# Designing a nanobody against ribosomal-protein-alanine acetyltransferase

The target is a bacterial ribosomal-protein-alanine acetyltransferase.

Target sequence: MHREPFDLIEGWPDNGGEGLRPGDLDRLLALLESIQPGSWSMDQLRNERSRSDGLGVWTCRGKVAVAALLGRIIVDELHILELVTAIADRRQGLAKRLLARAFMLAGRRGCSRALLELRASNHVAQRLYESVGFVVVGARPRYYGDGEAALLMTRPFDEVERGTPDGESIL

Starting nanobody, numbered sequentially along the chain: EVQLVESGGGLVQAGGSLRLSCVASGITLEDDVMAWYRQPPGNERDWVATIIVDTGVYADSVKGRFTVSRDNAKNTLYLQMNSLEPEDTATYYCWDPDEEIWGQGTLVTVSS

The two are predicted to dock like this:
Amino acid sequence: MHREPFDLIEGWPDNGGEGLRPGDLDRLLALLESIQPGSWSMDQLRNERSRSDGLGVWTCRGKVAVAALLGRIIVDELHILELVTAIADRRQGLAKRLLARAFMLAGRRGCSRALLELRASNHVAQRLYESVGFVVVGARPRYYGDGEAALLMTRPFDEVERGTPDGESIL
Amino acid sequence: EVQLVESGGGLVQAGGSLRLSCVASGITLEDDVMAWYRQPPGNERDWVATIIVDTGVYADSVKGRFTVSRDNAKNTLYLQMNSLEPEDTATYYCWDPDEEIWGQGTLVTVSS
């Protein structure tokens, strides 16, 4: 069955032609507020966009942002800060597609693995992350404001994601 | 030339209601993103609501009280404000993120 196309936006860092469009931060804020109210402010999104170590990718259906991944590259690790999908667009593999793209982009920037933290009770997200190669490597007790623990998960990049063996960077 | 013009502000008693309008000219509004922001006296401009197509998304401080909508045939964005509180006193601005233009603002004063 053919589905309507989704456009992938590599919002930051700017790659010289497929960067942030006018209004993209507002679209991203609207998506994040619809899924996780109060989790991000416009000021926080502007700060993330301005960081040299930031990574932001999302998917639009037409003019509407429907899934997003926000991350940071710290040394050789991609730290995933946020991964959301609009309720109406779930179960279309958007989260997995964003993860795959983020791994390739981070690998080109020298990353060898990804890392994230999630609520210990979030079994749906845990299964998603496990399905793309993350494994639990630890926990942080009383990490969240309500006292819930965070699970720490990591995923090594494969050879294709890590790029050339000699580590040359063209970008 | 592209302009956004807000109207409908004024003085209202706490608990009351107002409807703000933002009329676009020089462009045709489309089913895309539009937003409302407000600037309380002596403070920074704060996000209030965003509409994408027909779906509104709201700041926590206004959820359940404010409703954003649009009428593309009239080229107009609306903000219905109910159960107004003195903390809602601000100049309200319409924002078109794709054109990167603000309206001139309309003042809302909520008296206690």

All structures and outcomes here are computed predictions, untested by experiment.

Trial 1. What does I52V, which trims one carbon from a side chain in the binder's CDR2 loop, do to the design? Result: the variant is superior by the score and becomes the best design so far. Valine rests against target A30 and V64 just as isoleucine does, while binder P97 loses its contact with target D26. The smaller hydrophobic side chain may fit more comfortably, though the contacts show no clear cause.

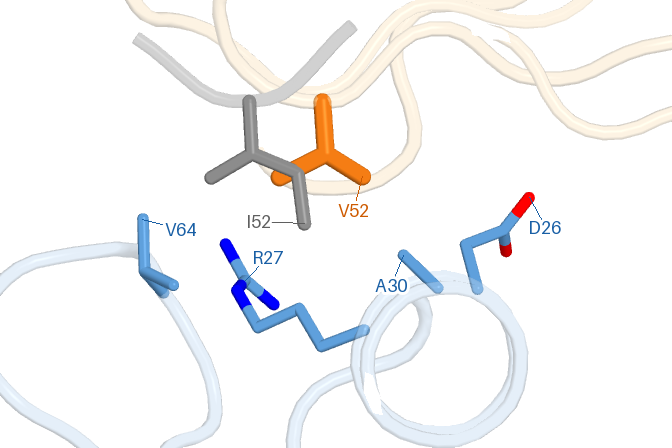
The I52V swap, with the old side chain in gray, the new one in orange, and target D26, R27, A30 and V64 in blue. Here and below, any dashes link polar atoms that lie close in one sampled model; the text follows the consensus of the predictions, so the two can differ.

Trial 2. With V52 in place, how does P97N in CDR3 fare? Result: the model rates it far less likely to bind, and P97 stays. Proline lies against G23 in a target loop, whereas the asparagine variant cannot be placed reliably on the target. A polar amide may be hard to accommodate so close to that loop.

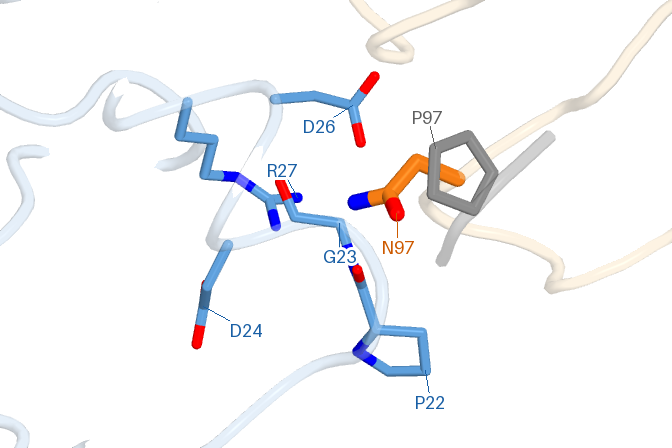
P97N, laid onto the earlier design's pose, beside target P22, G23, D24, D26 and R27.

Trial 3. What about A35D/D98E, which adds an acid at the end of CDR1 and lengthens one in CDR3? Result: the pair is far inferior by the score and is dropped. Beforehand, binder A35 grazes target D26, and binder D98 forms salt bridges with target R21 and R27; afterward, no dependable pose emerges. Repulsion between the new D35 and target D26 is plausible, but either swap could be responsible.

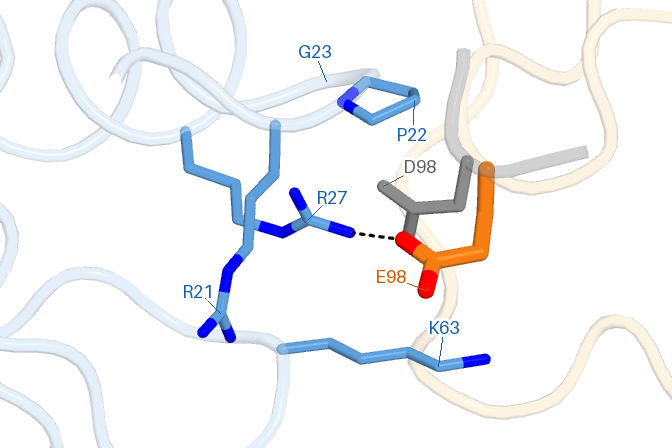
The D98E swap with target R21, P22, G23, R27 and K63.

Trial 4. And if position 35 alone takes a hydrophobic side chain, as in A35L? Result: binding is much less likely, by the model, so alanine remains. Its light touch on target D26 gives way to an uncertain complex. Both leucine and aspartate are larger than alanine, which suggests there is little room here.

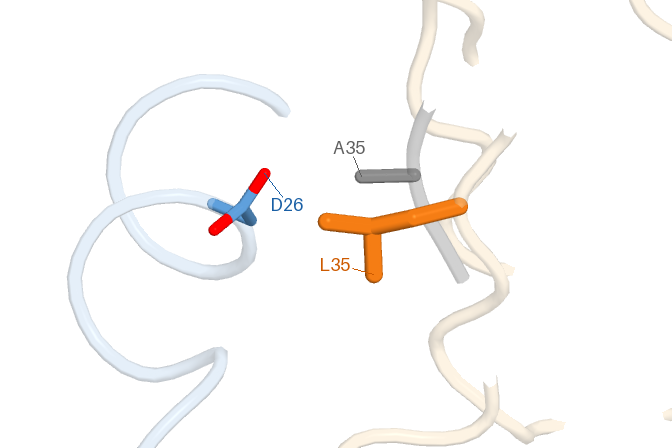
A35L next to target D26.

Trial 5. How does CDR2 respond to the long, positive side chain of V57R? Result: by the score it is far inferior, and valine is kept. Binder V57 sits on L29, A30 and E33 of a target helix, and with arginine the model finds no convincing arrangement. Although arginine could in principle pair with target E33, compact nonpolar packing seems to matter more.

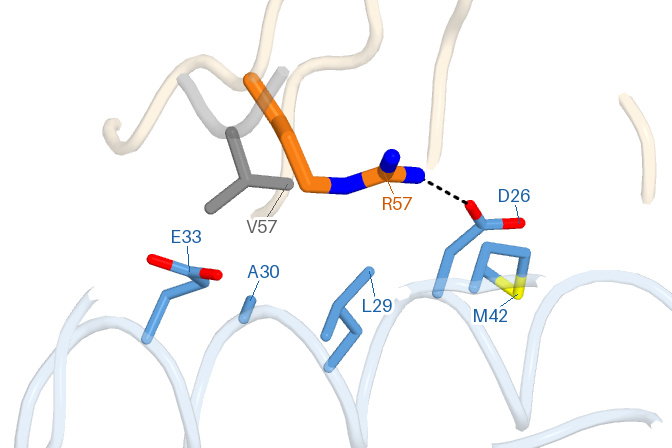
V57R with target D26, L29, A30, E33 and M42.

Trial 6. What follows from stiffening the CDR2 backbone with G56P? Result: the score is about level, and the swap is not adopted. Neither glycine nor proline keeps a steady contact with the target. The loop appears to tolerate the restriction without gaining from it.

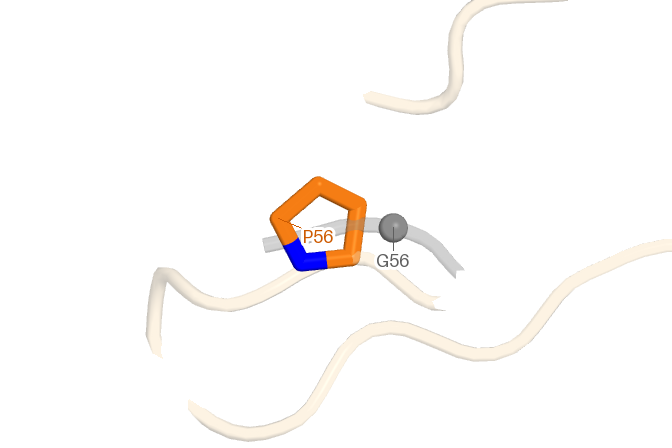
G56P, with no target residue near enough to be drawn.

Trial 7. What happens when D32S/D98N removes a negative charge from each of CDR1 and CDR3? Result: the design is about as likely to bind, by the model, and neither swap is kept. The salt bridges from binder D32 to target K63 and from binder D98 to target R21 and R27 disappear. S32 has no steady partner, but N98 meets target K63 and makes a backbone hydrogen bond with it. The pose shifts: binder V33 moves from target D26 and R27 to A30, binder W47 trades target L29 for S41, and binder T50 picks up target L29. These new contacts may offset the lost charge pairs.

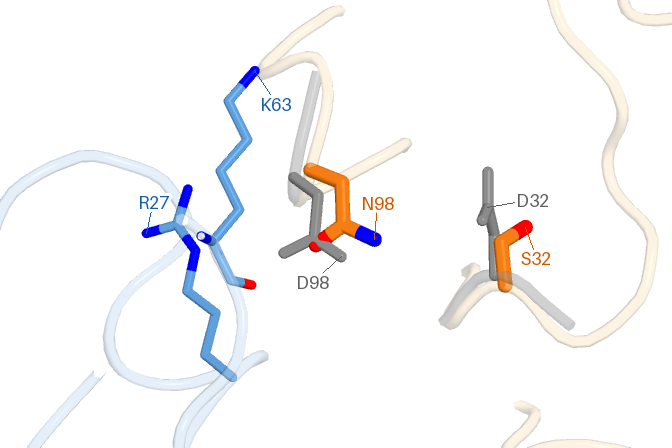
D32S/D98N, with the old binder laid onto the new pose, near target R27 and K63.

Trial 8. How does D98Q/E100F, replacing two CDR3 acids, compare? Result: it is far inferior by the score, and both acids stay. In the best design so far, binder D98 pairs with target R21 and R27, and binder E100 leans on target P22. The variant has no trustworthy pose. Lost charge or the bulky ring could be the cause, but the two swaps cannot be separated.

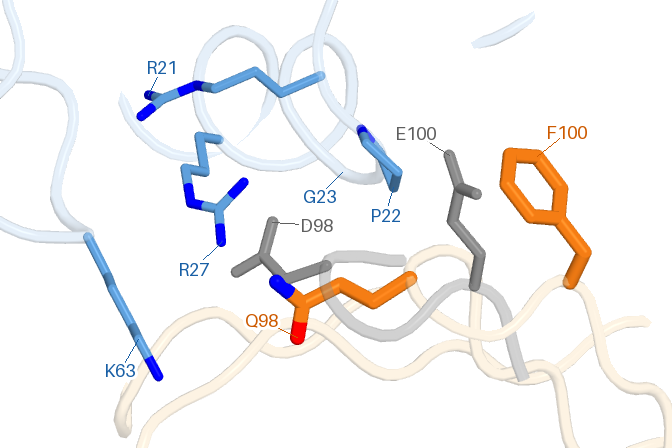
D98Q/E100F with target R21, P22, G23, R27 and K63.

Trial 9. What does D31L, exchanging an acid for a hydrophobic residue in CDR1, bring? Result: the model makes binding far less likely, and the swap is discarded. Binder D31 only brushes target K63, yet the leucine variant cannot be docked with confidence. So slight a contact hardly explains the drop; aspartate may support the loop's shape or attract the lysine from a distance.

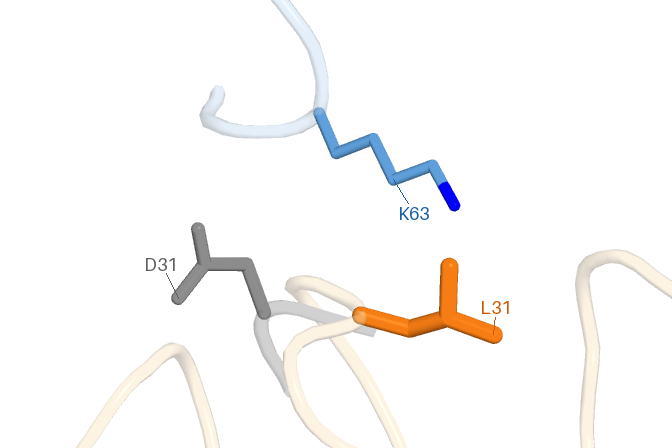
D31L, laid onto the earlier design's pose, near target K63.

Trial 10. Back in CDR3, what does P97A do? Result: this design is superior by the score, and P97A joins I52V in the best design so far. Where proline touches target G23, alanine settles on target P22. Binder W95 also gains contact with that P22, binder T55 with target A30, and binder D98 with target K63. Lost are a hydrogen bond from binder Y37 to target R46 and a salt bridge from the binder's own K63 to target E33. Given asparagine's outcome, the position seems to suit a small nonpolar residue, and alanine may let the loop seat more freely than proline does.

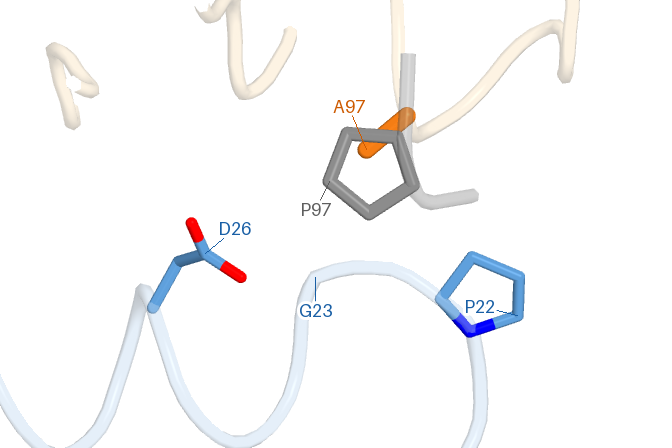
P97A beside target P22, G23 and D26.

Trial 11. What is the effect of placing a ring in CDR2 with T55H? Result: the variant is much less likely to bind, by the model, and threonine stays. Binder T55 nestles against target A30, while histidine leaves the binder's position unresolved. The ring is perhaps too large for this spot on the helix.

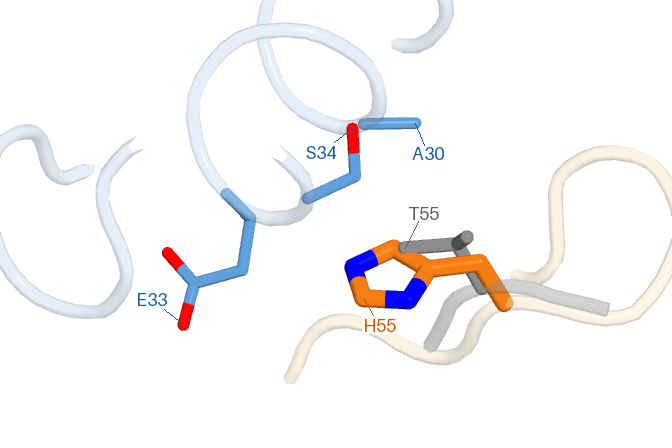
T55H with target A30, E33 and S34.

Trial 12. How does a charge reversal in the binder's CDR1, E30K, turn out? Result: it roughly ties by the score and is not carried forward. Neither glutamate nor lysine holds a contact with the target, which probably explains why the charge matters so little.

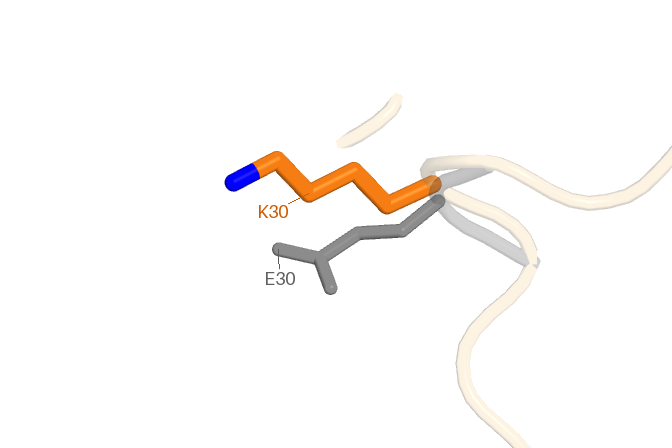
E30K, with no target residue within drawing range.

Trial 13. Next door in the binder, what comes of moving a side-chain branch with L29I? Result: by the model, the chance of binding is about unchanged, and leucine is retained. Neither residue engages the target steadily, and CDR1 presumably accepts either of these similar shapes.

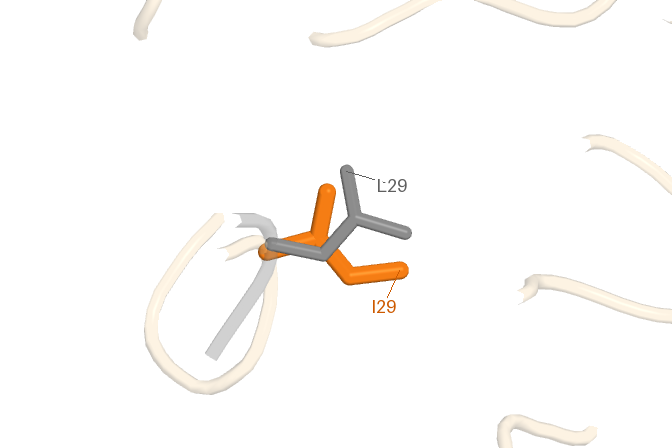
The binder's L29I swap, with no target residue close enough to show.

Trial 14. What if T28D adds an acid to CDR1? Result: the score hardly moves, and the best design so far stands. Threonine makes no lasting target contact, and neither does aspartate. Binder positions 28 to 30 thus appear to lie outside the working interface.

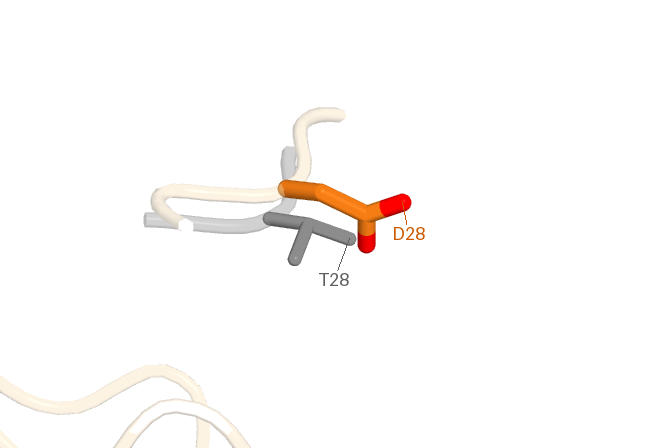
T28D, with no target residue near enough to appear.

Trial 15. Further along CDR1, how does D31E/D32G fare? Result: it is far inferior by the score and is set aside. Binder position 31 skims target K63 before and after, but the salt bridge from binder D32 to that lysine dwindles to a faint touch from glycine. Binder D98 gains a salt bridge with target K63, evidently without making up the difference. The lost D32 pairing or a looser loop may be responsible, though D31E could contribute.

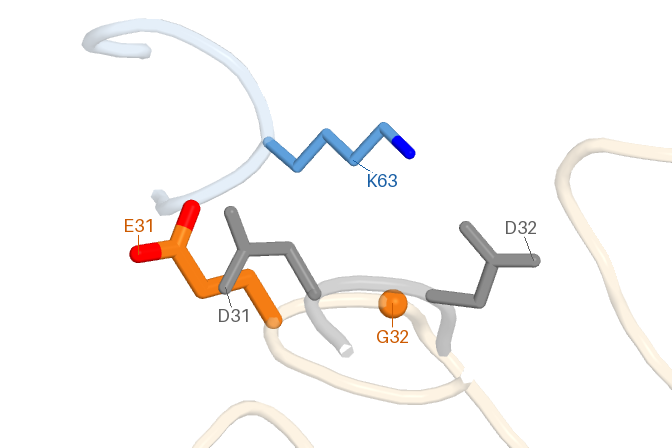
D31E/D32G beside target K63.

Trial 16. What happens when V52E brings a charge to CDR2? Result: the model judges binding far less likely, so V52 remains. Valine now lies against target D26 and A30, and the glutamate variant has no reliable placement. An acid here would probably be partly buried and close to the negative target D26, a cost that neither valine nor isoleucine pays.

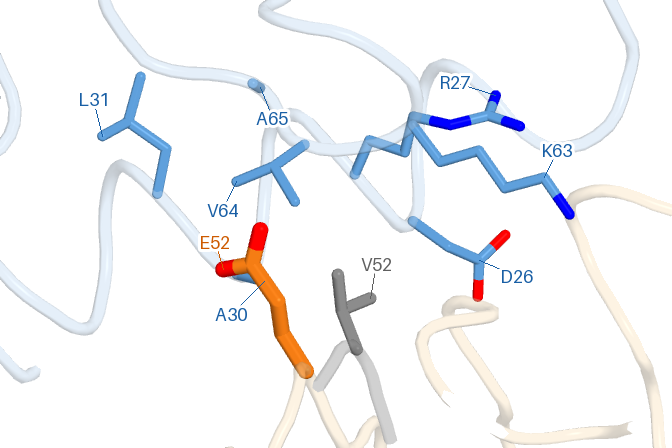
V52E among target D26, R27, A30, L31, K63, V64 and A65.

Trial 17. What does D32V, on its own in CDR1, do? Result: by the score it is far inferior, and aspartate is kept. Valine cannot form the salt bridge that binder D32 makes with target K63, and the predicted complex becomes uncertain. That bridge seems important in this pose. Its loss is tolerated in trial 7, but there the replacement is a polar serine, D98N accompanies it, and the pose shifts.

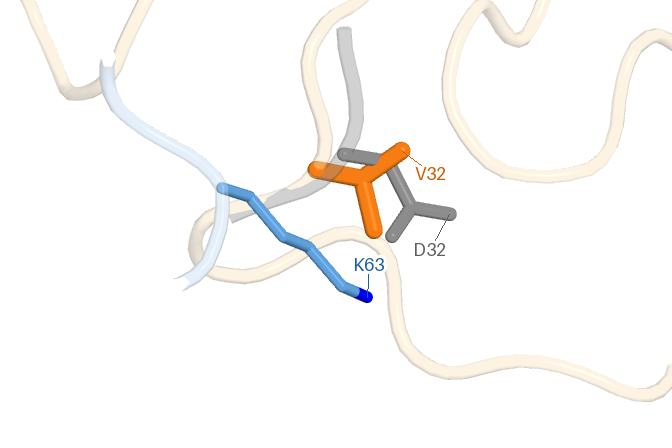
D32V next to target K63.

Trial 18. How does V53A/G56P, shrinking one CDR2 residue and stiffening another, compare? Result: the design is more likely to bind, by the model, and both swaps are kept. Binder A53 grazes target V64 as valine does, P56 comes lightly against target E33 where glycine has no steady contact, and binder V52 gains contact with target R27. G56P alone makes little difference in trial 6, so the gain may come from V53A or from the combination. That earlier design lacks P97A, however, and V53A is never tried alone.

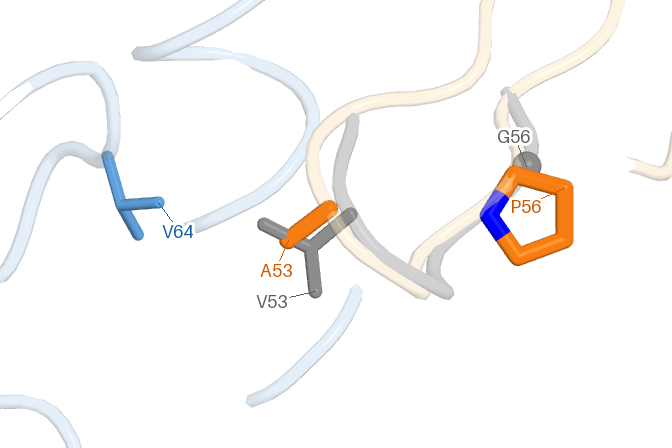
V53A/G56P with target V64.

The best design overall carries I52V/V53A/G56P/P97A. It is far superior to the starting nanobody by the score, and its interface is predicted with confidence.

Final sequence: EVQLVESGGGLVQAGGSLRLSCVASGITLEDDVMAWYRQPPGNERDWVATIVADTPVYADSVKGRFTVSRDNAKNTLYLQMNSLEPEDTATYYCWDADEEIWGQGTLVTVSS

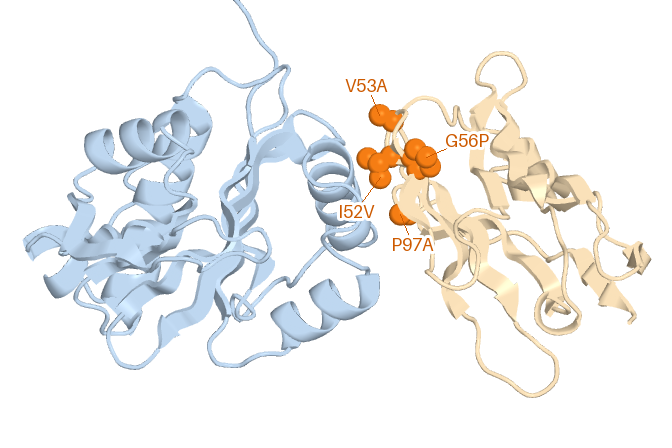
The whole final complex, with the target in pale blue, the binder in pale orange, and the side chains that differ from the start as orange spheres.

What, then, does this target want from a binder? The predictions favor compact, uncharged side chains against the target's helical stretch from D26 to E33. Binder V33 and V52 cover target D26 and R27, binder V52, T55 and V57 gather around target A30, and binder T50 hydrogen-bonds to target D26. The framework's W47 adds a broad hydrophobic surface against target L29 and M42. Valine is preferred at binder position 52 and alanine at 35, and A53 with P56 is favored as a pair.

On the target's loops, P22 is met by binder W95, A97 and E100, with alanine the best of the residues tried at 97. Two binder acids complement the nearby positive charges: D32 pairs with target K63, and D98 with target R27.

The predictions argue against the larger or charged replacements tried at binder positions 35, 52, 55 and 57, against asparagine at 97, and against hydrophobic replacements for D31 or D32. They also lean toward keeping binder D98 and E100, although those are changed only alongside other swaps. The swaps at binder positions 28 to 30 make little predicted difference.